Researcher: The target is L-rhamnose 1-epimerase: MQRIAQVARLLPELREQYLALHSEVWPGVESTLRAAHIRNYSIFLHGDMLFAYYEYHGQDFAADLDTIKDDPETQRWWTFTDPCQVPWPDSATGSRWADLPEIWHLGDDPSPTAEES

The starting binder is an antibody Fv, numbered sequentially along each chain: VH: EVQLVQSGAEVKKPGESLKISCKGSGYTSTRVIIGWVRQMPGKGLEWMGDILPSVSMATYSEKFKVQVTISADKSISTAYLQWSSLKASDTAMYYCAREGEEEETGDAFGLDYWGQGTLVTVSS VL: DIVMTQTPLSLSVTPGQPASISCRSSQSLLYGETDNYLHWYLQKPGQSPQLLIYKASNRFSGVPDRFSGSGSGTDFTLKISRVEAEDVGVYYCSQTRKPLITFGQGTKVEIK

Predicted structure:
Amino acid sequence: MQRIAQVARLLPELREQYLALHSEVWPGVESTLRAAHIRNYSIFLHGDMLFAYYEYHGQDFAADLDTIKDDPETQRWWTFTDPCQVPWPDSATGSRWADLPEIWHLGDDPSPTAEES
Amino acid sequence: EVQLVQSGAEVKKPGESLKISCKGSGYTSTRVIIGWVRQMPGKGLEWMGDILPSVSMATYSEKFKVQVTISADKSISTAYLQWSSLKASDTAMYYCAREGEEEETGDAFGLDYWGQGTLVTVSS
Amino acid sequence: DIVMTQTPLSLSVTPGQPASISCRSSQSLLYGETDNYLHWYLQKPGQSPQLLIYKASNRFSGVPDRFSGSGSGTDFTLKISRVEAEDVGVYYCSQTRKPLITFGQGTKVEIK
Repeated sequence: MQRIAQVARLLPELREQYLALHSEVWPGVESTLRAAHIRNYSIFLHGDMLFAYYEYHGQDFAADLDTIKDDPETQRWWTFTDPCQVPWPDSATGSRWADLPEIWHLGDDPSPTAEES
Repeated sequence: EVQLVQSGAEVKKPGESLKISCKGSGYTSTRVIIGWVRQMPGKGLEWMGDILPSVSMATYSEKFKVQVTISADKSISTAYLQWSSLKASDTAMYYCAREGEEEETGDAFGLDYWGQGTLVTVSS
Repeated sequence: DIVMTQTPLSLSVTPGQPASISCRSSQSLLYGETDNYLHWYLQKPGQSPQLLIYKASNRFSGVPDRFSGSGSGTDFTLKISRVEAEDVGVYYCSQTRKPLITFGQGTKVEIK
């Protein structure tokens, strides 16, 4: 399982449209994400900054991402969401999300019988 | 029962503005997308762009992106196509059409219902 | 943009004879194993276009069974088993596999 965190920026004049789109995400977009083994996907907003978090539970992340990119309903969905976002600073043209390195993670509670000396 | 009813024919002069309409009925989905298609006299069909009325967000073919504005008023189920300054080369039939989807799956299947067309004639 | 190329551009048919129209795309229209996002329309003289076939082979509601579609990937065919006078008009293919819908040039079908 991999944890992914990303940031993006909204155009302020299109904030309401972005929020409206995400109040009713299209079923085909959601099912495509689940079929690609993505779980616990959240998008958080502060000002014009978007923060996304999700977990990947599959075996081949690059291949699963390609299945998302190839989905016609997802491609149509992106024609509405992409214009609401700006490229992340210092990213290539067309890059809207920037990956964030994980600097710390609190794991699950250790087993009562687990020990290291 | 799905119907798209367009505004009537227009005769205009170059430089004038124009806004034509497409009113939909017979469906309730908020995911319905309305497209605009141009047909110049004696020519084929050209997709101009479309709009998702629920959020008033339009997508344009590169050819038409700076020539027209596509908008919508979801409160009256109406999409619009407008020009700020008409040219004689804008003389054409303009159709609106619904991007159809299967009822159970939401799977898209092309332009399933079309308006009757709006003839726009631009001459000096 | 996906370029759609129709052949022939014009077709004269004796009533009661079959007709066949080809549509070729510059990219595959196949999604998954079976879904081809290729659609056929008929525009009769003086009328709006009407959907005939969606996703390559599915007849739209009210379309007579003499119309059939076939093909996959980049090559598609519309067939009319027996052309009737009411079938005259211009036939268009289009794709919705990728955003920015595109149409073929049209095939004019007339009775001789």

Modeller: All the structures and binding changes here are computed by a model rather than measured.

Researcher: The first round is heavy G106E+D107R. True or false: the antibody no longer binds as well as the starting design.

Modeller: False; it is predicted to bind better, and becomes the baseline. In CDR-H3, heavy D107 has no lasting contact, whereas arginine lies against target W26 and E73 and forms a salt bridge with E73. Heavy 106 only grazes E73 before and after. Reversing the charge beside an acidic target residue probably helps, though the substitutions are not separated here.

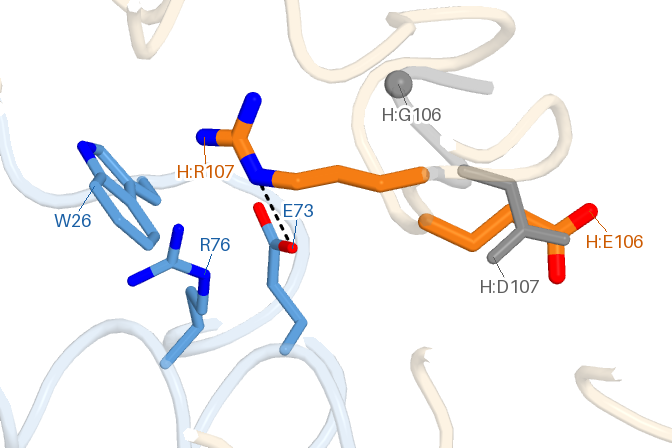
Heavy G106E+D107R, with old side chains in gray, new ones in orange, and target W26, E73 and R76 in blue. Each close-up shows one of several predicted models, with close polar atoms joined by dashes; the text counts only contacts that most of the models share.

Researcher: Is heavy E104H worth pursuing for binding?

Modeller: Not for binding; the prediction is about unchanged, so the baseline stays. This CDR-H3 glutamate rests on target P27 and makes a backbone-to-backbone hydrogen bond with G28. Histidine keeps neither, suggesting those contacts contribute little.

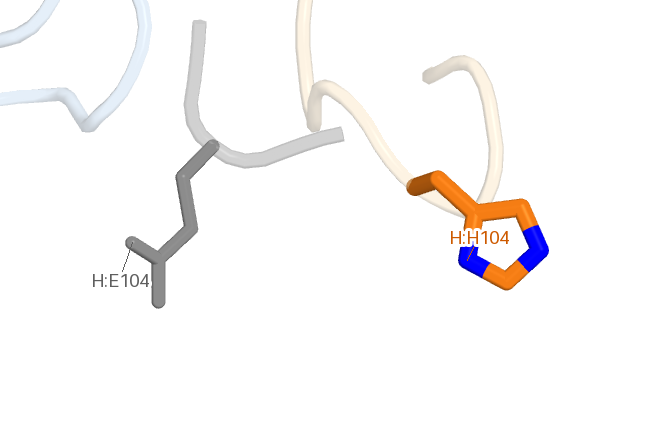
Heavy E104H, with the old binder overlaid on the new pose.

Researcher: After heavy A108Y, does binding go down?

Modeller: No, predicted binding goes up, and this is the new baseline. Alanine at this CDR-H3 position makes no stable contact. Tyrosine packs against target W26 and E73, with a backbone hydrogen bond to E73. Its neighbour, heavy R107, loses its W26 contact and E73 salt bridge but gains a hydrogen bond to the target G28 backbone. The ring plausibly covers surface that alanine cannot reach.

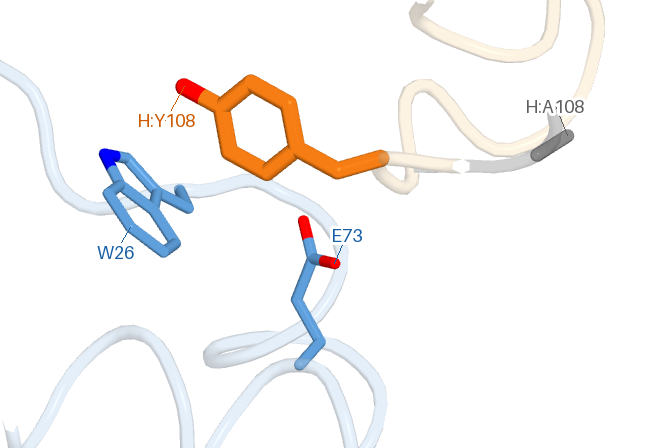
Heavy A108Y beside target W26 and E73, with the old binder overlaid on the new pose.

Researcher: True or false: with heavy E106R, binding falls below the baseline.

Modeller: False; it is predicted to bind about as well, and the baseline stands. Both side chains lean on target P27 from CDR-H3, so charge seems unimportant there.

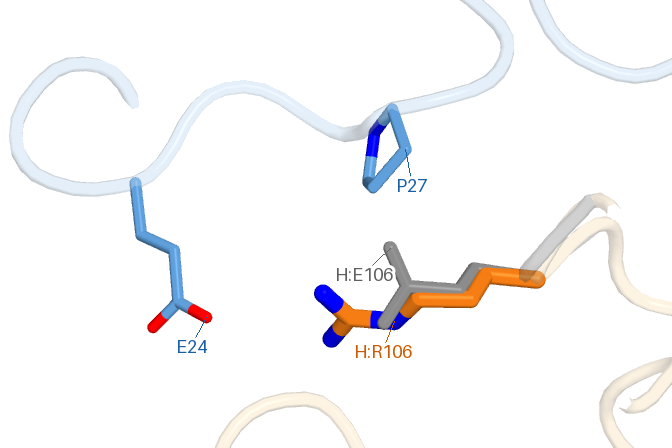
Heavy E106R near target E24 and P27.

Researcher: Is heavy L52Q+Y108N worth pursuing?

Modeller: No, it is predicted to bind worse and is dropped. In CDR-H2, heavy 52 trades packing against target F80 for a hydrogen bond to W26. Asparagine at heavy 108 loses the tyrosine's hold on target W26 and E73. Reduced nonpolar packing is a likely cause, but either substitution could be responsible.

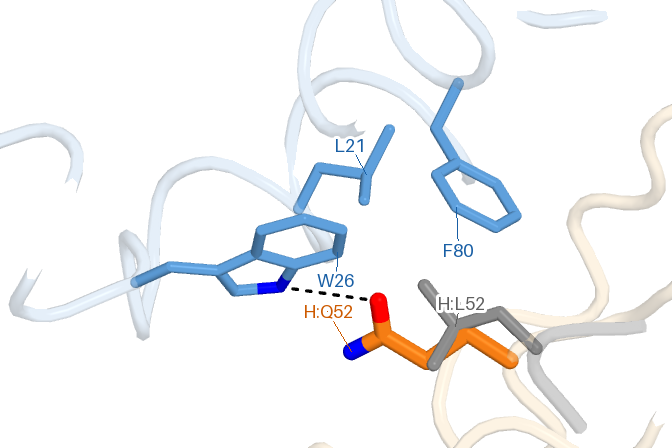
Heavy L52Q among target L21, W26 and F80.

Researcher: Does binding drop with heavy E99L + light L100T?

Modeller: No, it rises in the prediction, and both enter the baseline. Heavy 99, in CDR-H3, gives up its salt bridge with target R76 but still packs against it. Heavy Y108 and light P99 now reach R76 too, while heavy I33 leaves it. Light 100, in CDR-L3, has no persistent contact either way. Better packing around the arginine may explain the gain, though an indirect effect of the light substitution is possible.

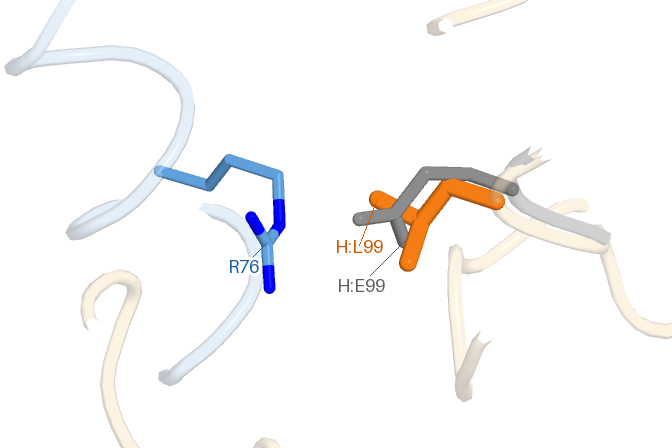
Heavy E99L beside target R76.

Researcher: True or false: on this baseline, heavy E106R weakens binding.

Modeller: False; modelled binding is about the same, so glutamate stays. Arginine keeps the contact with target P27, and heavy Y108 stops packing against target E73 at no evident cost.

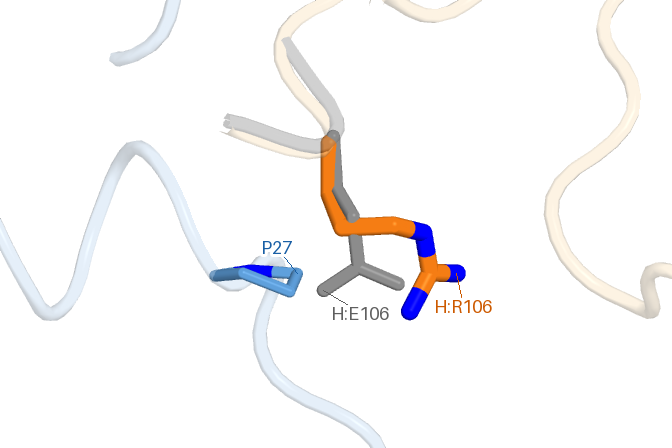
Heavy E106R beside target P27.

Researcher: Is heavy R107P+Y108A worth pursuing for binding?

Modeller: No, predicted binding is worse, and the baseline holds. There, heavy R107 hydrogen-bonds to target T32 and the G28 backbone, touches E73 and forms a salt bridge with D71, while heavy Y108 covers target W26, E73 and R76. Proline and alanine keep none of this. Heavy F109 settles against target P72, E73 and R76, apparently without making up the loss.

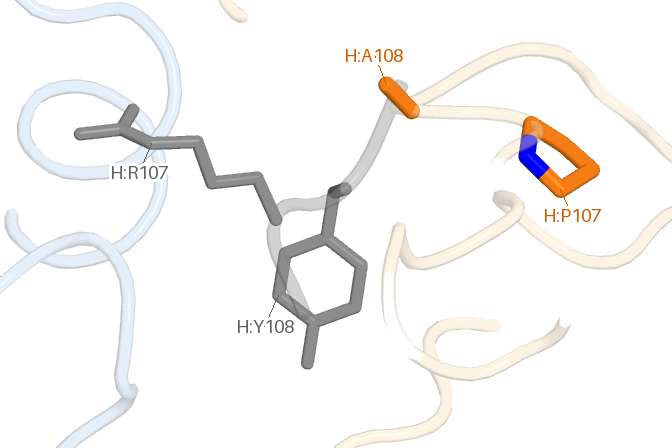
Heavy R107P+Y108A, with the old binder overlaid on the new pose.

Researcher: After light Y31W+P99E, does binding go down?

Modeller: No, it is predicted to stay level, and neither is kept. In CDR-L1, tryptophan still sits against target D71 and P72 but lacks the tyrosine's hydrogen bond to D71. In CDR-L3, glutamate retains the proline's contact with target T79 and loses Q75 and R76. Heavy M57 picks up target P83, but the contacts do not clearly explain why the losses are tolerated.

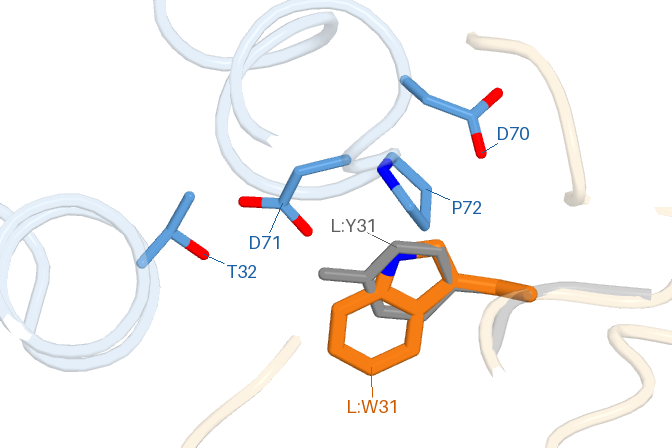
Light Y31W near target T32, D70, D71 and P72.

Researcher: True or false: with heavy E102D+E106G, the antibody binds less well.

Modeller: False; it is expected to bind about as well, leaving the baseline unchanged. Within CDR-H3, neither acid at heavy 102 engages the target consistently. Glycine at heavy 106 loses target P27 and merely brushes E73. That side chain looks dispensable, which points to heavy D107R as the likelier source of the first round's gain.

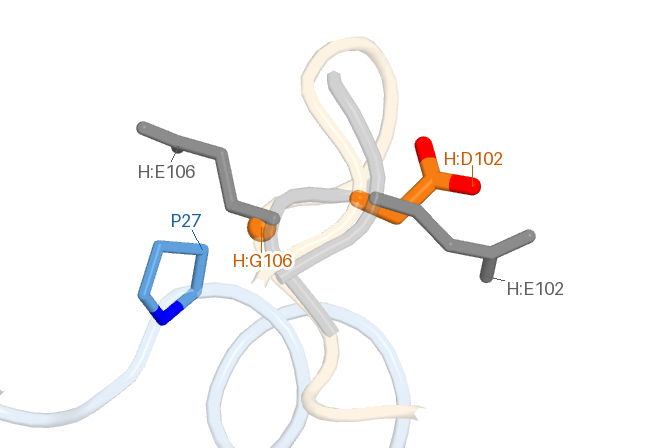
Heavy E102D+E106G with target P27.

Researcher: Is heavy L52F worth pursuing?

Modeller: Not for binding, which is computed to be about the same, so leucine stays. Phenylalanine keeps target F80 and also reaches L21 and W26. A ring suits that hydrophobic patch, yet the extra contact brings no clear benefit.

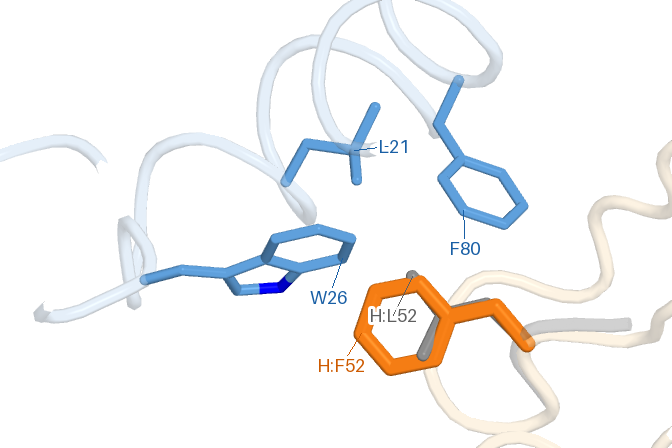
Heavy L52F among target L21, W26 and F80.

Researcher: Does binding fall with heavy L52P?

Modeller: No, the prediction stays level, and the baseline is retained. Proline still meets target F80. Heavy I33 loses F80 and heavy R31 loses target W26, while heavy V55 shifts from target A20 to Q17 and heavy S56 hydrogen-bonds to Q17. These changes may offset each other.

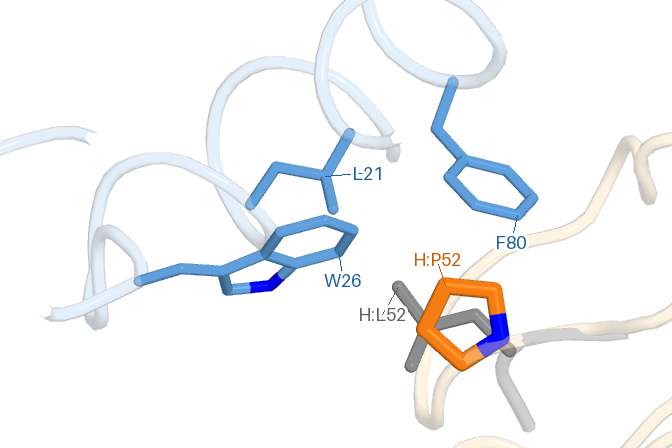
Heavy L52P with target L21, W26 and F80.

Researcher: True or false: heavy L99E + light R97F binds less well than the baseline.

Modeller: False; predicted binding is similar, and neither is adopted. Heavy E99 restores the salt bridge to target R76, while heavy Y108 loses touch with that residue. In CDR-L3, phenylalanine keeps target P72 but forfeits the arginine's salt bridge and hydrogen bond with D70. The effects may cancel or both be small, which cautions against crediting the earlier gain to heavy L99 alone.

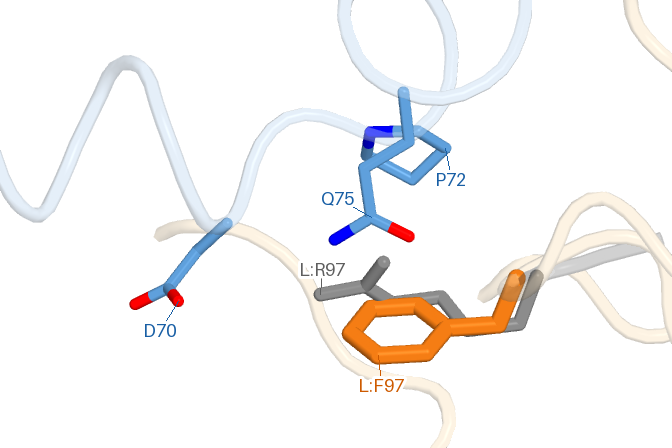
Light R97F near target D70, P72 and Q75.

Researcher: Is heavy E106G+Y108F worth pursuing for binding?

Modeller: Not for binding; it is about unchanged in the model, so the baseline stays. Glycine again lets go of target P27. Phenylalanine no longer packs against target E73 or R76 but preserves the W26 contact and the backbone hydrogen bond to E73. This suggests the ring matters more than the tyrosine's hydroxyl.

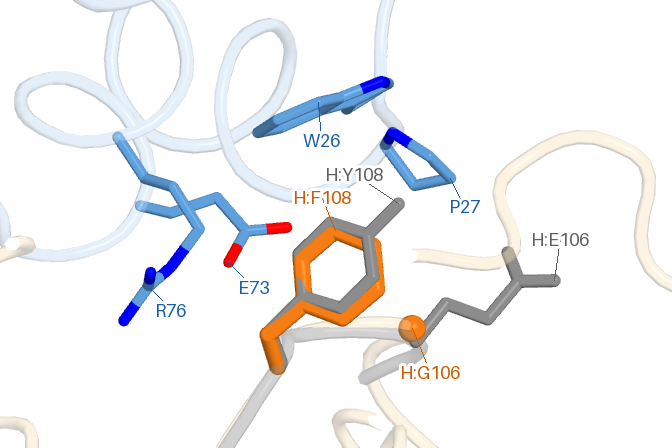
Heavy E106G+Y108F with target W26, P27, E73 and R76.

Researcher: After heavy T59R + light Y31T, does binding decline?

Modeller: No, it is predicted to hold level, and neither is carried forward. In CDR-H2, arginine keeps the threonine's contacts with target T79 and F80 and adds a hydrogen bond to T79. It also brings positive charge near target R76, whose salt bridge with heavy D50 disappears. Light T31 keeps target P72 but loses D71. Gains and losses may balance.

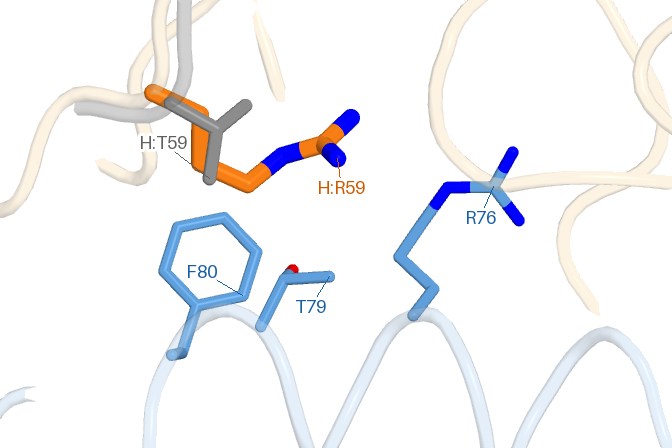
Heavy T59R beside target R76, T79 and F80.

Researcher: True or false: with heavy M57Y+L99D, the antibody no longer matches the baseline.

Modeller: True; it is predicted to bind far less well and is discarded. Heavy M57, in CDR-H2, fits against target Q17, F80 and C84, whereas tyrosine touches only F80 and P83. Aspartate at heavy 99 forms a salt bridge with target R76 but lacks the packing that both leucine and glutamate provide. A rigid ring replacing flexible methionine, an acid that is too short, or both could explain the drop.

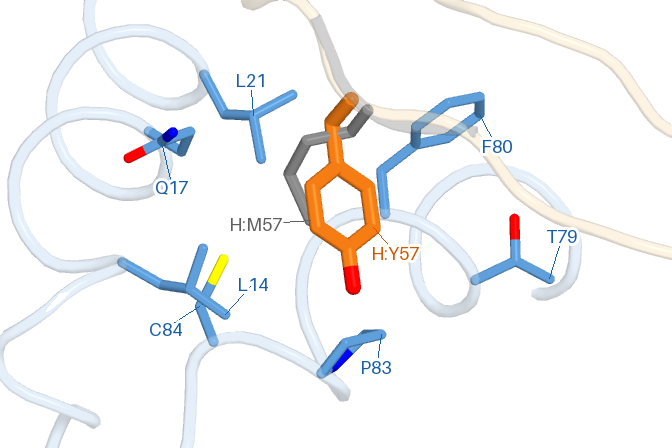
Heavy M57Y among target residues including Q17, F80, P83 and C84.

Researcher: Is heavy T105Q worth pursuing?

Modeller: Not for binding; the prediction is about the same, and threonine stays. It only skims target P27 from CDR-H3, and glutamine finds no lasting contact. Heavy R107 loses its hold on target G28 and T32, so those particular contacts appear expendable.

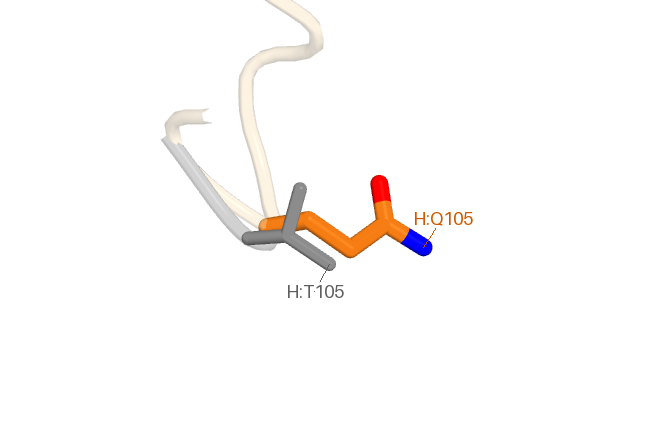
A close-up of heavy T105Q.

Researcher: Which design comes out best overall?

Modeller: The one carrying heavy E99L+G106E+D107R+A108Y and light L100T. It is predicted to bind far better than the start, with a confidently modelled interface.

Its sequence is: VH: EVQLVQSGAEVKKPGESLKISCKGSGYTSTRVIIGWVRQMPGKGLEWMGDILPSVSMATYSEKFKVQVTISADKSISTAYLQWSSLKASDTAMYYCARLGEEEETERYFGLDYWGQGTLVTVSS VL: DIVMTQTPLSLSVTPGQPASISCRSSQSLLYGETDNYLHWYLQKPGQSPQLLIYKASNRFSGVPDRFSGSGSGTDFTLKISRVEAEDVGVYYCSQTRKPTITFGQGTKVEIK

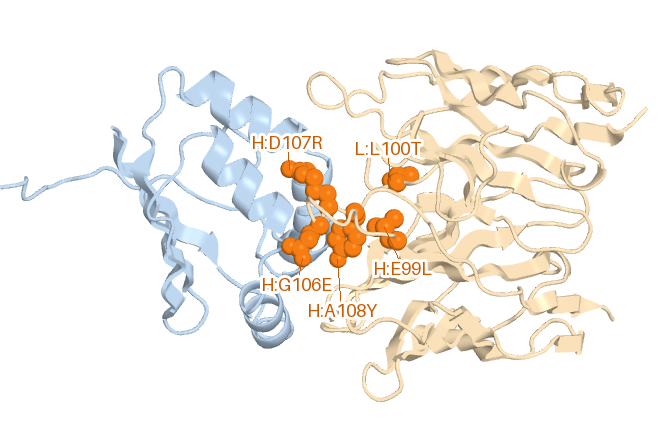
The whole final complex, with the target pale blue, the binder pale orange and the side chains that differ from the start as orange spheres.

Researcher: What does this target want from a binder?

Modeller: In CDR-H3, the predictions favor arginine at heavy 107, facing acidic target D71 and E73, and an aromatic ring at heavy 108 against target W26. Heavy 99 suits a side chain long enough to pack against target R76, such as leucine. Around target F80, they favor methionine at heavy 57 and a nonpolar residue at heavy 52. Light 31, 97 and 99 cover the target stretch from D70 to T79 and tolerate the replacements tried, while heavy 102 and 104 through 106 seem to matter little.

The combinations to avoid are those predicted to weaken binding: stripping the large side chains from heavy 107 and 108, putting polar amides at heavy 52 and 108, and especially pairing tyrosine at heavy 57 with aspartate at heavy 99. Since these come as pairs, each substitution's share remains uncertain.